Researcher: The target is a restriction endonuclease type IV Mrr domain-containing protein from Halobacteria.

Target sequence: MTESGWAKTLASATEMETELRDDGWEVITVRAGHVAPEPPAHGDTDRFGLIYLAQGEDADNFTNAVERAAFDGYEVFNRRKGEDLFVLTRLTDAERDLAVLLVGAVNLAHAGDLATAARKRGVMYSHVQLLDGTHLSSFRHDDPSDFLPEDV

Starting minibinder: GRKLLRKFAESAVKEGTLDETDKKELLAAAGDVDLLLRYVNNFIYFVRNAPDSFDPDAKKYLKEVARELKVVLEKAKRAQQ

This is the structural model for those sequences.
Amino acid sequence: MTESGWAKTLASATEMETELRDDGWEVITVRAGHVAPEPPAHGDTDRFGLIYLAQGEDADNFTNAVERAAFDGYEVFNRRKGEDLFVLTRLTDAERDLAVLLVGAVNLAHAGDLATAARKRGVMYSHVQLLDGTHLSSFRHDDPSDFLPEDV
Amino acid sequence: GRKLLRKFAESAVKEGTLDETDKKELLAAAGDVDLLLRYVNNFIYFVRNAPDSFDPDAKKYLKEVARELKVVLEKAKRAQQ
């Protein structure tokens, strides 16, 4: 892979890890292999959003972190290239100096139904799961626009 | 069966969807038809949504291998019933 949007996003995550760790923060990064947009399903939950497929190496550290944390904020950094949105979400627990970085790539060509639902409700979620379907955690986003460019 | 599973796991790591830990878990699950079906079904769902900047030939190949593996596993599951 050449100097792609994904490579730049991973580099940004590494830089952020270094900066946070230099400031004394514990940092856990989930490098999702893929992220799937999940719109509302047939009579399903109001918790539509993005589903991150965590890689096996990250799973234990992520699970341990979210069990301890009380996340009190998040910030989204994204970069769009064509139909790809590369997303770095930093979740913070400032009391514990604990950060979780969710790094993913979203194919916006598949995000239209999600975008419609999220804009209507003013909310969406990030869900982290393993390949076997095990859900690890979910995070509420009260500003879906950070994940949804206007033309989606 | 087992050759196809290894082919799937190796290709998925090369493409970047899974890591070496995931590959070890897949290969260790050989013979667990229900677990392998969960892995394969979830993988197909996620790769269908893969970013356009990922290698399209690798993505197409992975989908083909995953679907072949799914067919083999579904046949094995029905034989258990």

Modeller: All structures and outcomes here are computed, not measured by experiment.

Researcher: The first trial is Y45→W, in binder helix 3. The tyrosine rests on target A36 and hydrogen-bonds to target E38. Would this variant outcompete the starting design?

Modeller: No, it is predicted to lose. No reliable binding pose emerges. Perhaps the larger indole cannot reproduce the tyrosine's fit and the reach of its hydroxyl.

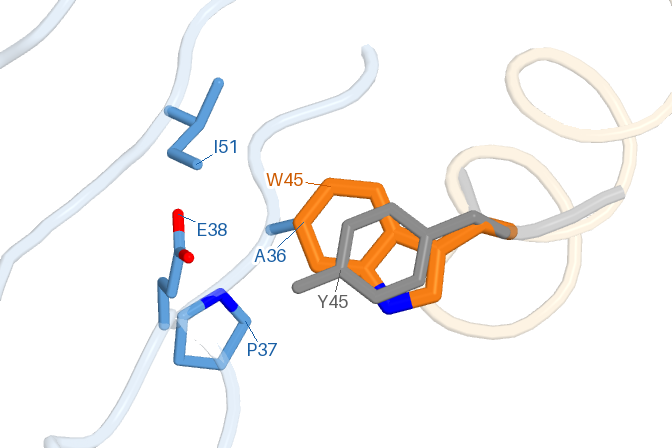
Binder Y45→W, with the old side chain gray, the new one orange, and target A36, P37, E38 and I51 blue. In every panel, a dashed line is a polar contact in that particular model; the text follows the consensus of the predictions, so the two can differ.

Researcher: Binder N42, also in helix 3, lies against target L131 and hydrogen-bonds to its backbone. Verdict on N42→R?

Modeller: Detrimental, by prediction. Arginine keeps those contacts, bonds to target Q129 and reaches target D132 and G133. However, binder Y45 loses its bond to target E38, and binder F46 loses contact with target H34 and Q129. The long side chain may unsettle its neighbours.

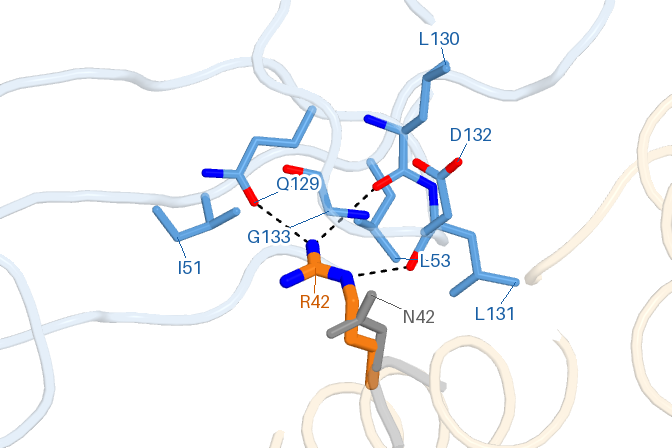
Binder N42→R beside target Q129, L131, D132 and G133.

Researcher: Binder loop residue F54 sits against target W6 and H34. Does F54→Y improve binding, or is it a liability?

Modeller: It's a severe predicted liability, leaving no dependable pose. The only addition is a hydroxyl, so this spot may lack the room or a bonding partner for it.

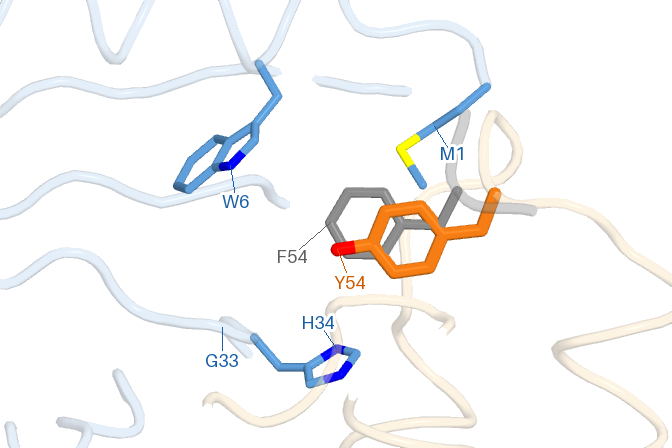
Binder F54→Y with target M1, W6, G33 and H34.

Researcher: L18, in an earlier binder loop, leans on target L131. Does L18→I reduce the binder's hold?

Modeller: No, the modelled hold becomes firmer, and I18 enters the running best. Isoleucine only grazes target Q55 and L131, so contacts don't explain the gain. Its branching near the backbone might favor a useful loop shape.

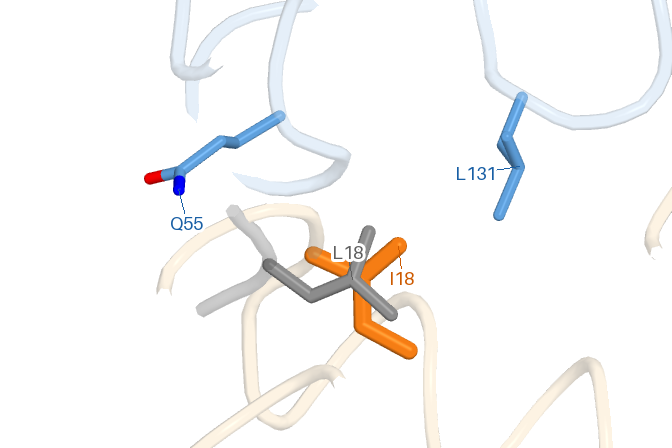
Binder L18→I near target Q55 and L131.

Researcher: Next come D19→H and A50→T, both in binder loops. D19 touches target Q55 and G56 and bonds to the backbone of target G56 and E57, close to E57's like charge. A50's backbone bonds to target N107. Would this variant outcompete the running best?

Modeller: No, it is expected to lose badly, and its placement is uncertain. Aspartate's hydrogen bonds may outweigh the charge repulsion, or threonine may distort its loop. The pair cannot separate these possibilities.

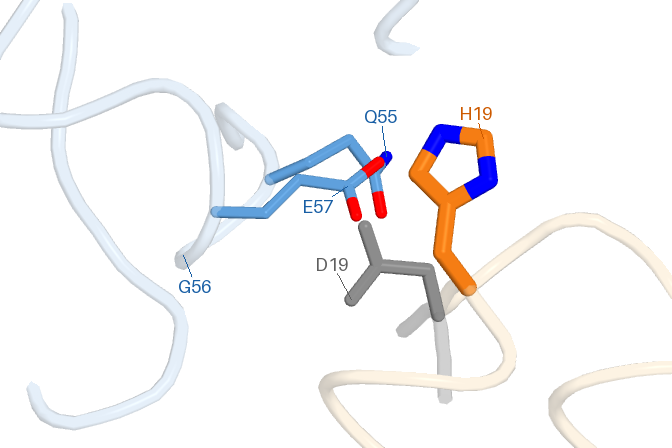
Binder D19→H with target Q55, G56 and E57.

Researcher: L35, in binder helix 3, only brushes target D132. Verdict on L35→N?

Modeller: Strongly detrimental in the prediction. Asparagine brushes the same residue, so the contacts offer no explanation. Leucine may support the binder's own fold, since it suits helices and hydrophobic packing better than asparagine does.

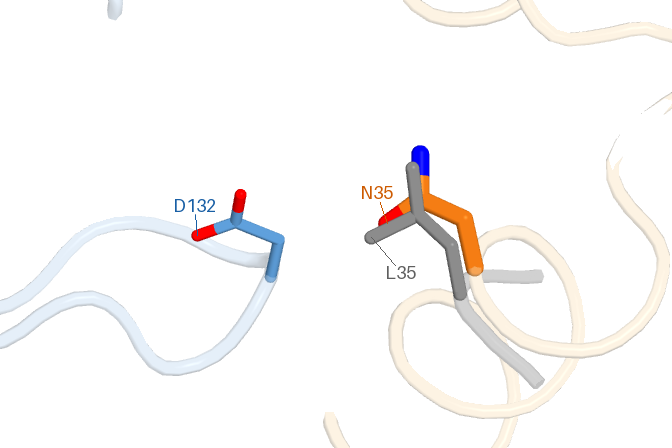
Binder L35→N near target D132.

Researcher: In the running best, Y45 rests on target A36 and bonds to the backbone of target P37. Binder loop residue D55 has no lasting target contact. Do Y45→S and D55→L together improve binding, or are they a liability?

Modeller: They're a major predicted liability, with no trustworthy pose. Serine is probably too short to replace the ring, though losing the aspartate could also disturb the loop.

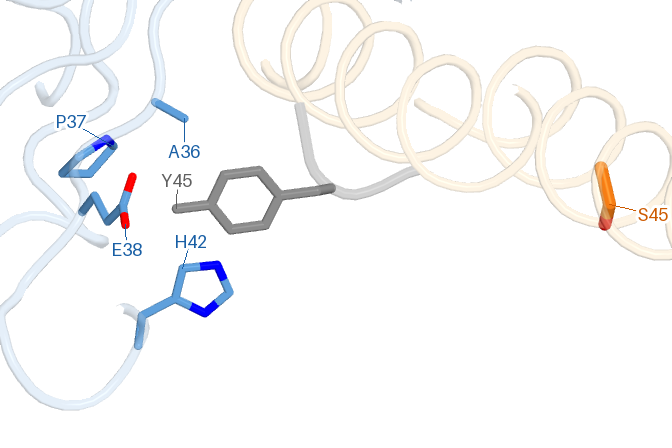
Binder Y45→S, laid onto the earlier design's pose, with target A36, P37, E38 and H42.

Researcher: E25, in binder helix 2, makes no consistent contact with the target. Does E25→R reduce the hold?

Modeller: No, the computed hold becomes firmer, and R25 is carried forward. Arginine just skims target G56, D60 and L130. With so little contact, the benefit may come from removing a negative charge near target D60.

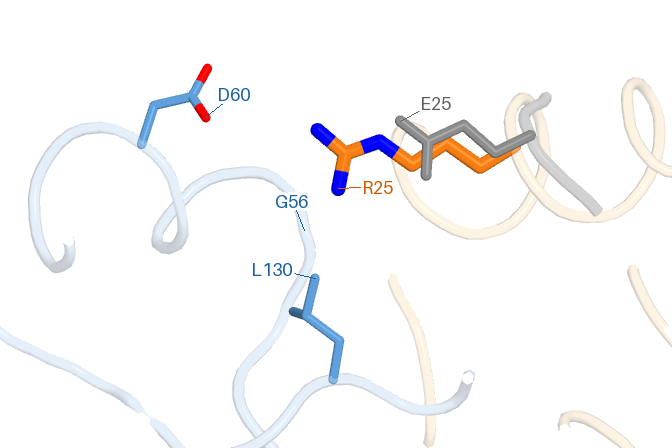
Binder E25→R near target G56, D60 and L130.

Researcher: Binder I18 now rests on target L131, while F46, in binder helix 3, nestles among target H34, A36, I51, L53 and Q129. Would a variant with I18→M and F46→Q outcompete the running best?

Modeller: No, it is predicted to lose by a wide margin, and no clear pose forms. Polar glutamine probably suits that largely hydrophobic strand surface poorly, but methionine's share of the loss is unknown.

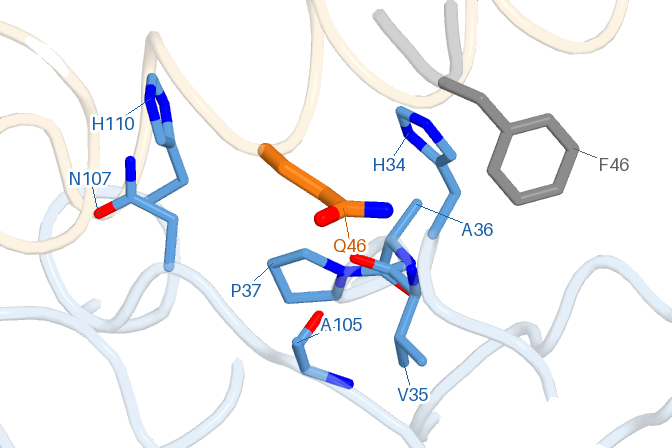
Binder F46→Q, laid onto the earlier design's pose, with target H34, V35, A36 and P37.

Researcher: F46→R replaces that same ring, and comes with R48→A in the same helix. Binder R48 has only glancing contact with target H110. Verdict on the pair?

Modeller: Highly detrimental, as modelled, with no reliable placement. Burying a charge where the phenyl ring sits is a plausible cause, although the alanine may contribute.

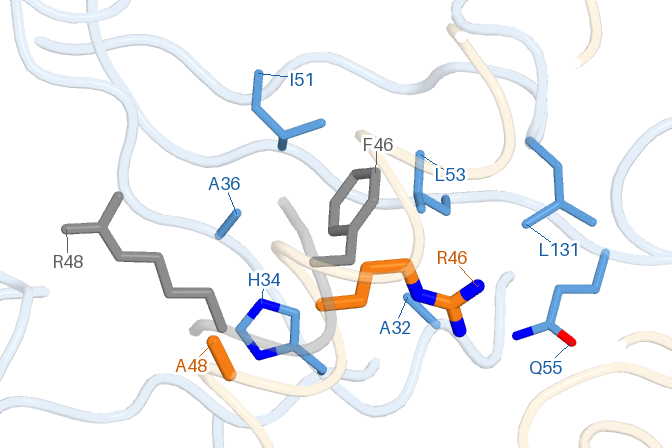
Binder F46→R and R48→A with target H34, A36, I51 and L53.

Researcher: In the binder's loops, T17 touches and hydrogen-bonds to target H34. D52 bonds to target N107 and, through its backbone, to the similarly charged target D84. Do T17→V and D52→G improve binding, or are they a liability?

Modeller: They greatly improve predicted binding, and both join the running best. Valine stays against target H34 without the hydrogen bond. Glycine gives up target N107 but keeps the backbone bond to target D84, probably with less repulsion. Binder F43 gains contact with target L131, and binder F46 with target Y52. Binder E15, G16 and I18 lose their respective links to target H34, Q55 and L131. Neither mutation can take the credit alone.

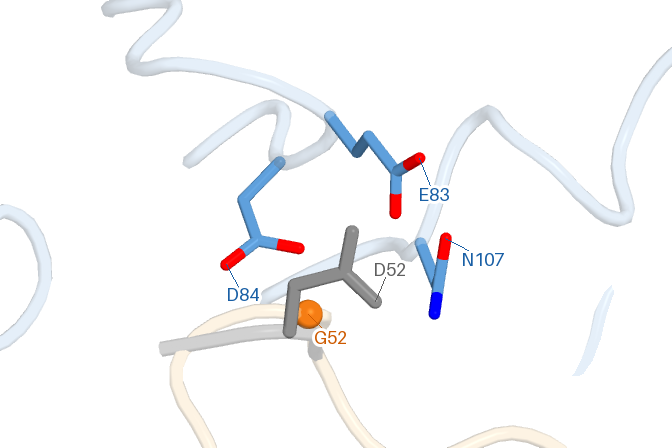
Binder D52→G with target E83, D84 and N107.

Researcher: Binder N42 still lies against target L131 and bonds to its backbone. Does N42→T reduce the hold?

Modeller: Yes, the predicted hold is reduced. Threonine keeps both interactions, but binder F43 leaves target L131 and binder D19 stops packing against target E57, while binder G16, I18 and F46 gain contacts. That mixed picture gives no clear cause. Threonine's branching may suit this helical position less well.

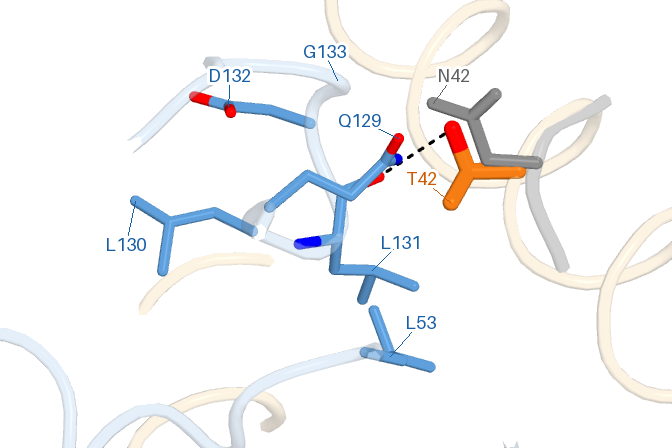
Binder N42→T beside target Q129, L130, L131 and D132.

Researcher: Binder F46 now touches target H34, A36, I51, Y52, L53 and Q129. Would the F46→L variant outcompete the running best?

Modeller: No, it is expected to fall far behind. Leucine retains only target H34 and L53, and binder D19 loses its bonds to the target backbone. New contacts from binder R38 and P51 don't compensate. Hydrophobicity alone seems insufficient here without the ring's broad, flat surface.

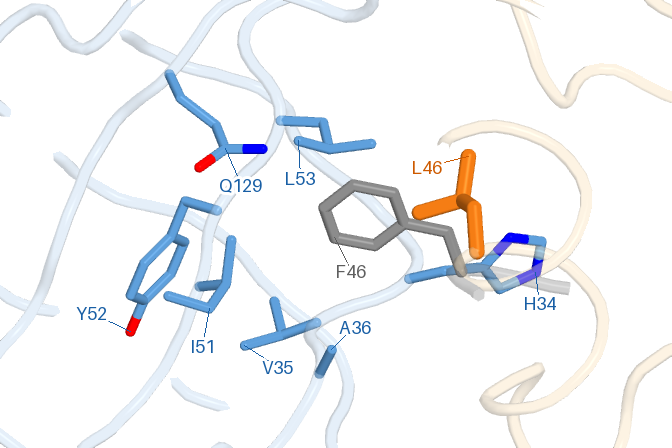
Binder F46→L among target H34, A36, I51, Y52, L53 and Q129.

Researcher: R38, in binder helix 3, hydrogen-bonds to the backbone of target D132. Verdict on R38→S?

Modeller: Neutral, by prediction, so R38 stays. Serine bonds to the same backbone, which suggests that arginine's length and charge are dispensable here.

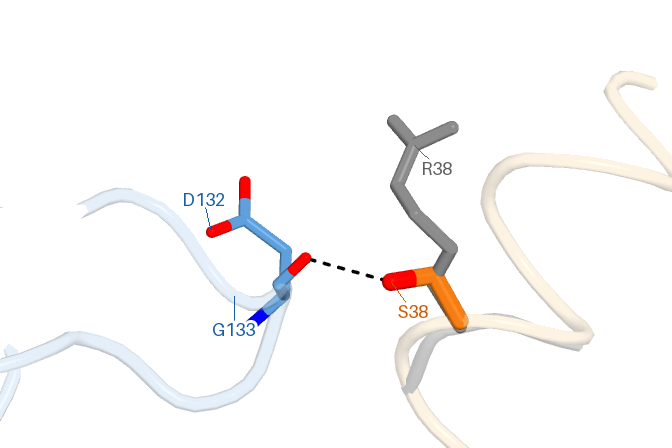
Binder R38→S near target D132 and G133.

Researcher: Binder R25 lightly brushes target G56, A59, D60 and L130. Does R25→S improve binding, or is it a liability?

Modeller: Neither; predicted binding is about the same, and R25 remains. Serine makes no lasting target contact, which supports the idea that being rid of glutamate matters more than having arginine.

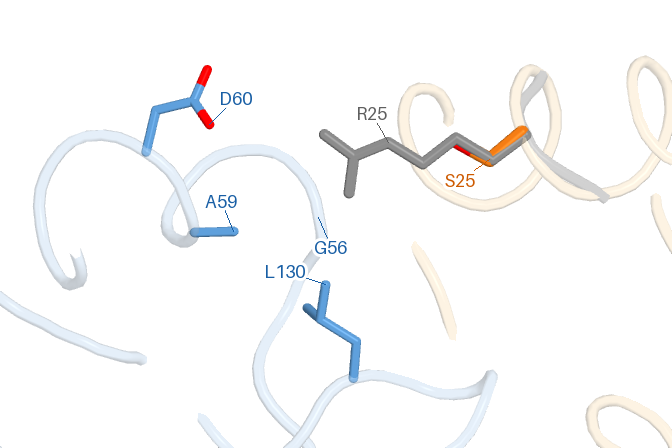
Binder R25→S near target G56, A59, D60 and L130.

Researcher: Binder R48 still only grazes target H110. Does R48→L reduce the hold?

Modeller: Yes, the modelled hold weakens. Leucine's backbone bonds to target H110 and binder Y45 bonds to the backbone of target P37, but binder F46 loses target Y52. The helix may sit less favorably despite the added hydrogen bonds.

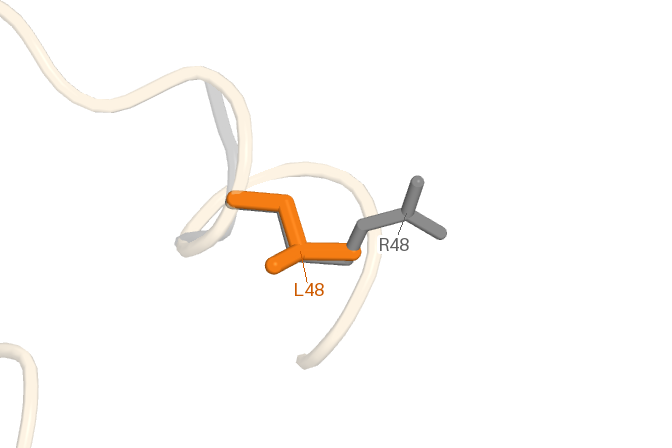
Binder R48→L, with no target residue close enough to be drawn.

Researcher: Y39, in binder helix 3, lies across target L131 and D132. Would the Y39→V variant outcompete the running best?

Modeller: No, it is predicted to lose. Valine touches both residues, but binder F46 loses target Y52 and Q129, and binder D19 no longer packs against target E57. Binder Y45 gains a bond to the backbone of target P37. The smaller, branched side chain may shift how the helix settles.

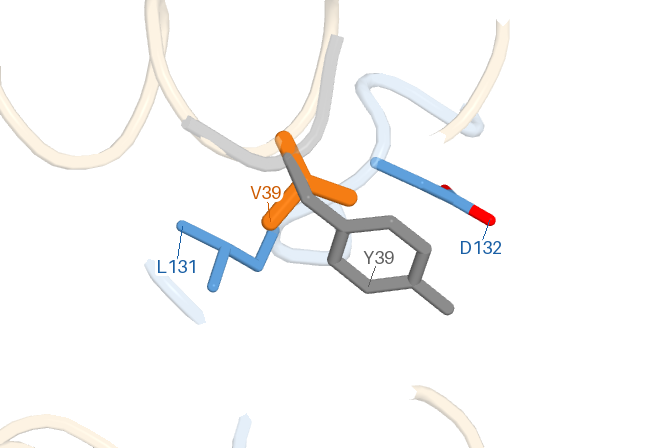
Binder Y39→V with target L131 and D132.

Researcher: Which design is best overall?

Modeller: The one carrying T17→V, L18→I, E25→R and D52→G. It is predicted to bind far better than the start, and its interface is modelled with confidence.

Final sequence: GRKLLRKFAESAVKEGVIDETDKKRLLAAAGDVDLLLRYVNNFIYFVRNAPGSFDPDAKKYLKEVARELKVVLEKAKRAQQ

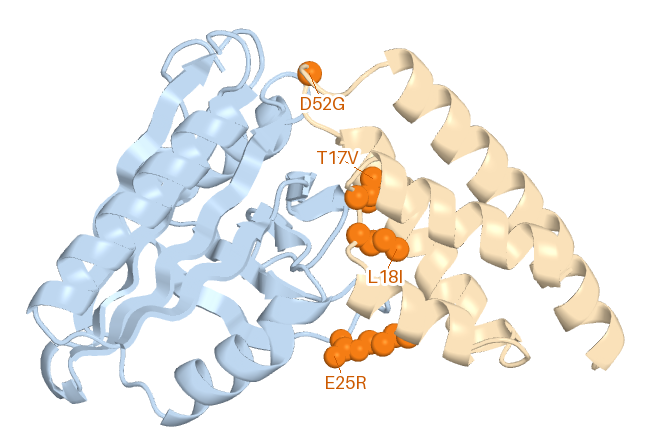
The whole final complex, with the target pale blue, the binder pale orange, and side chains that differ from the start as orange spheres.

Researcher: What does this target want from a binder?

Modeller: The predictions favor an interface built around binder helix 3. At its center, F46 spreads a phenyl ring over target H34, A36, I51, Y52, L53 and Q129, where even leucine falls far short. Binder Y45 offers a ring to target A36 and a hydrogen bond to target E38. Binder Y39, N42 and F43 gather around target L131, with tyrosine preferred to valine at 39, and asparagine to arginine or threonine at 42.

On the flanks, the favored design sets hydrophobic V17 and F54 against target H34. Binder D19 and D22 bond to the target backbone around G56, while binder A50, G52 and S53 use their own backbones to engage target N107 and D84. The predictions also prefer binder I18, L35 and R48 despite their sparse target contacts, whereas positions 25 and 38 accept either arginine or serine.

They argue against tryptophan at binder position 45, an added hydroxyl at 54, and shrinking the aromatic side chains at 39 and 46. They also disfavor an acidic side chain at binder position 25, near target D60, and possibly at 52, beside target D84, though that evidence comes only from a pair of mutations.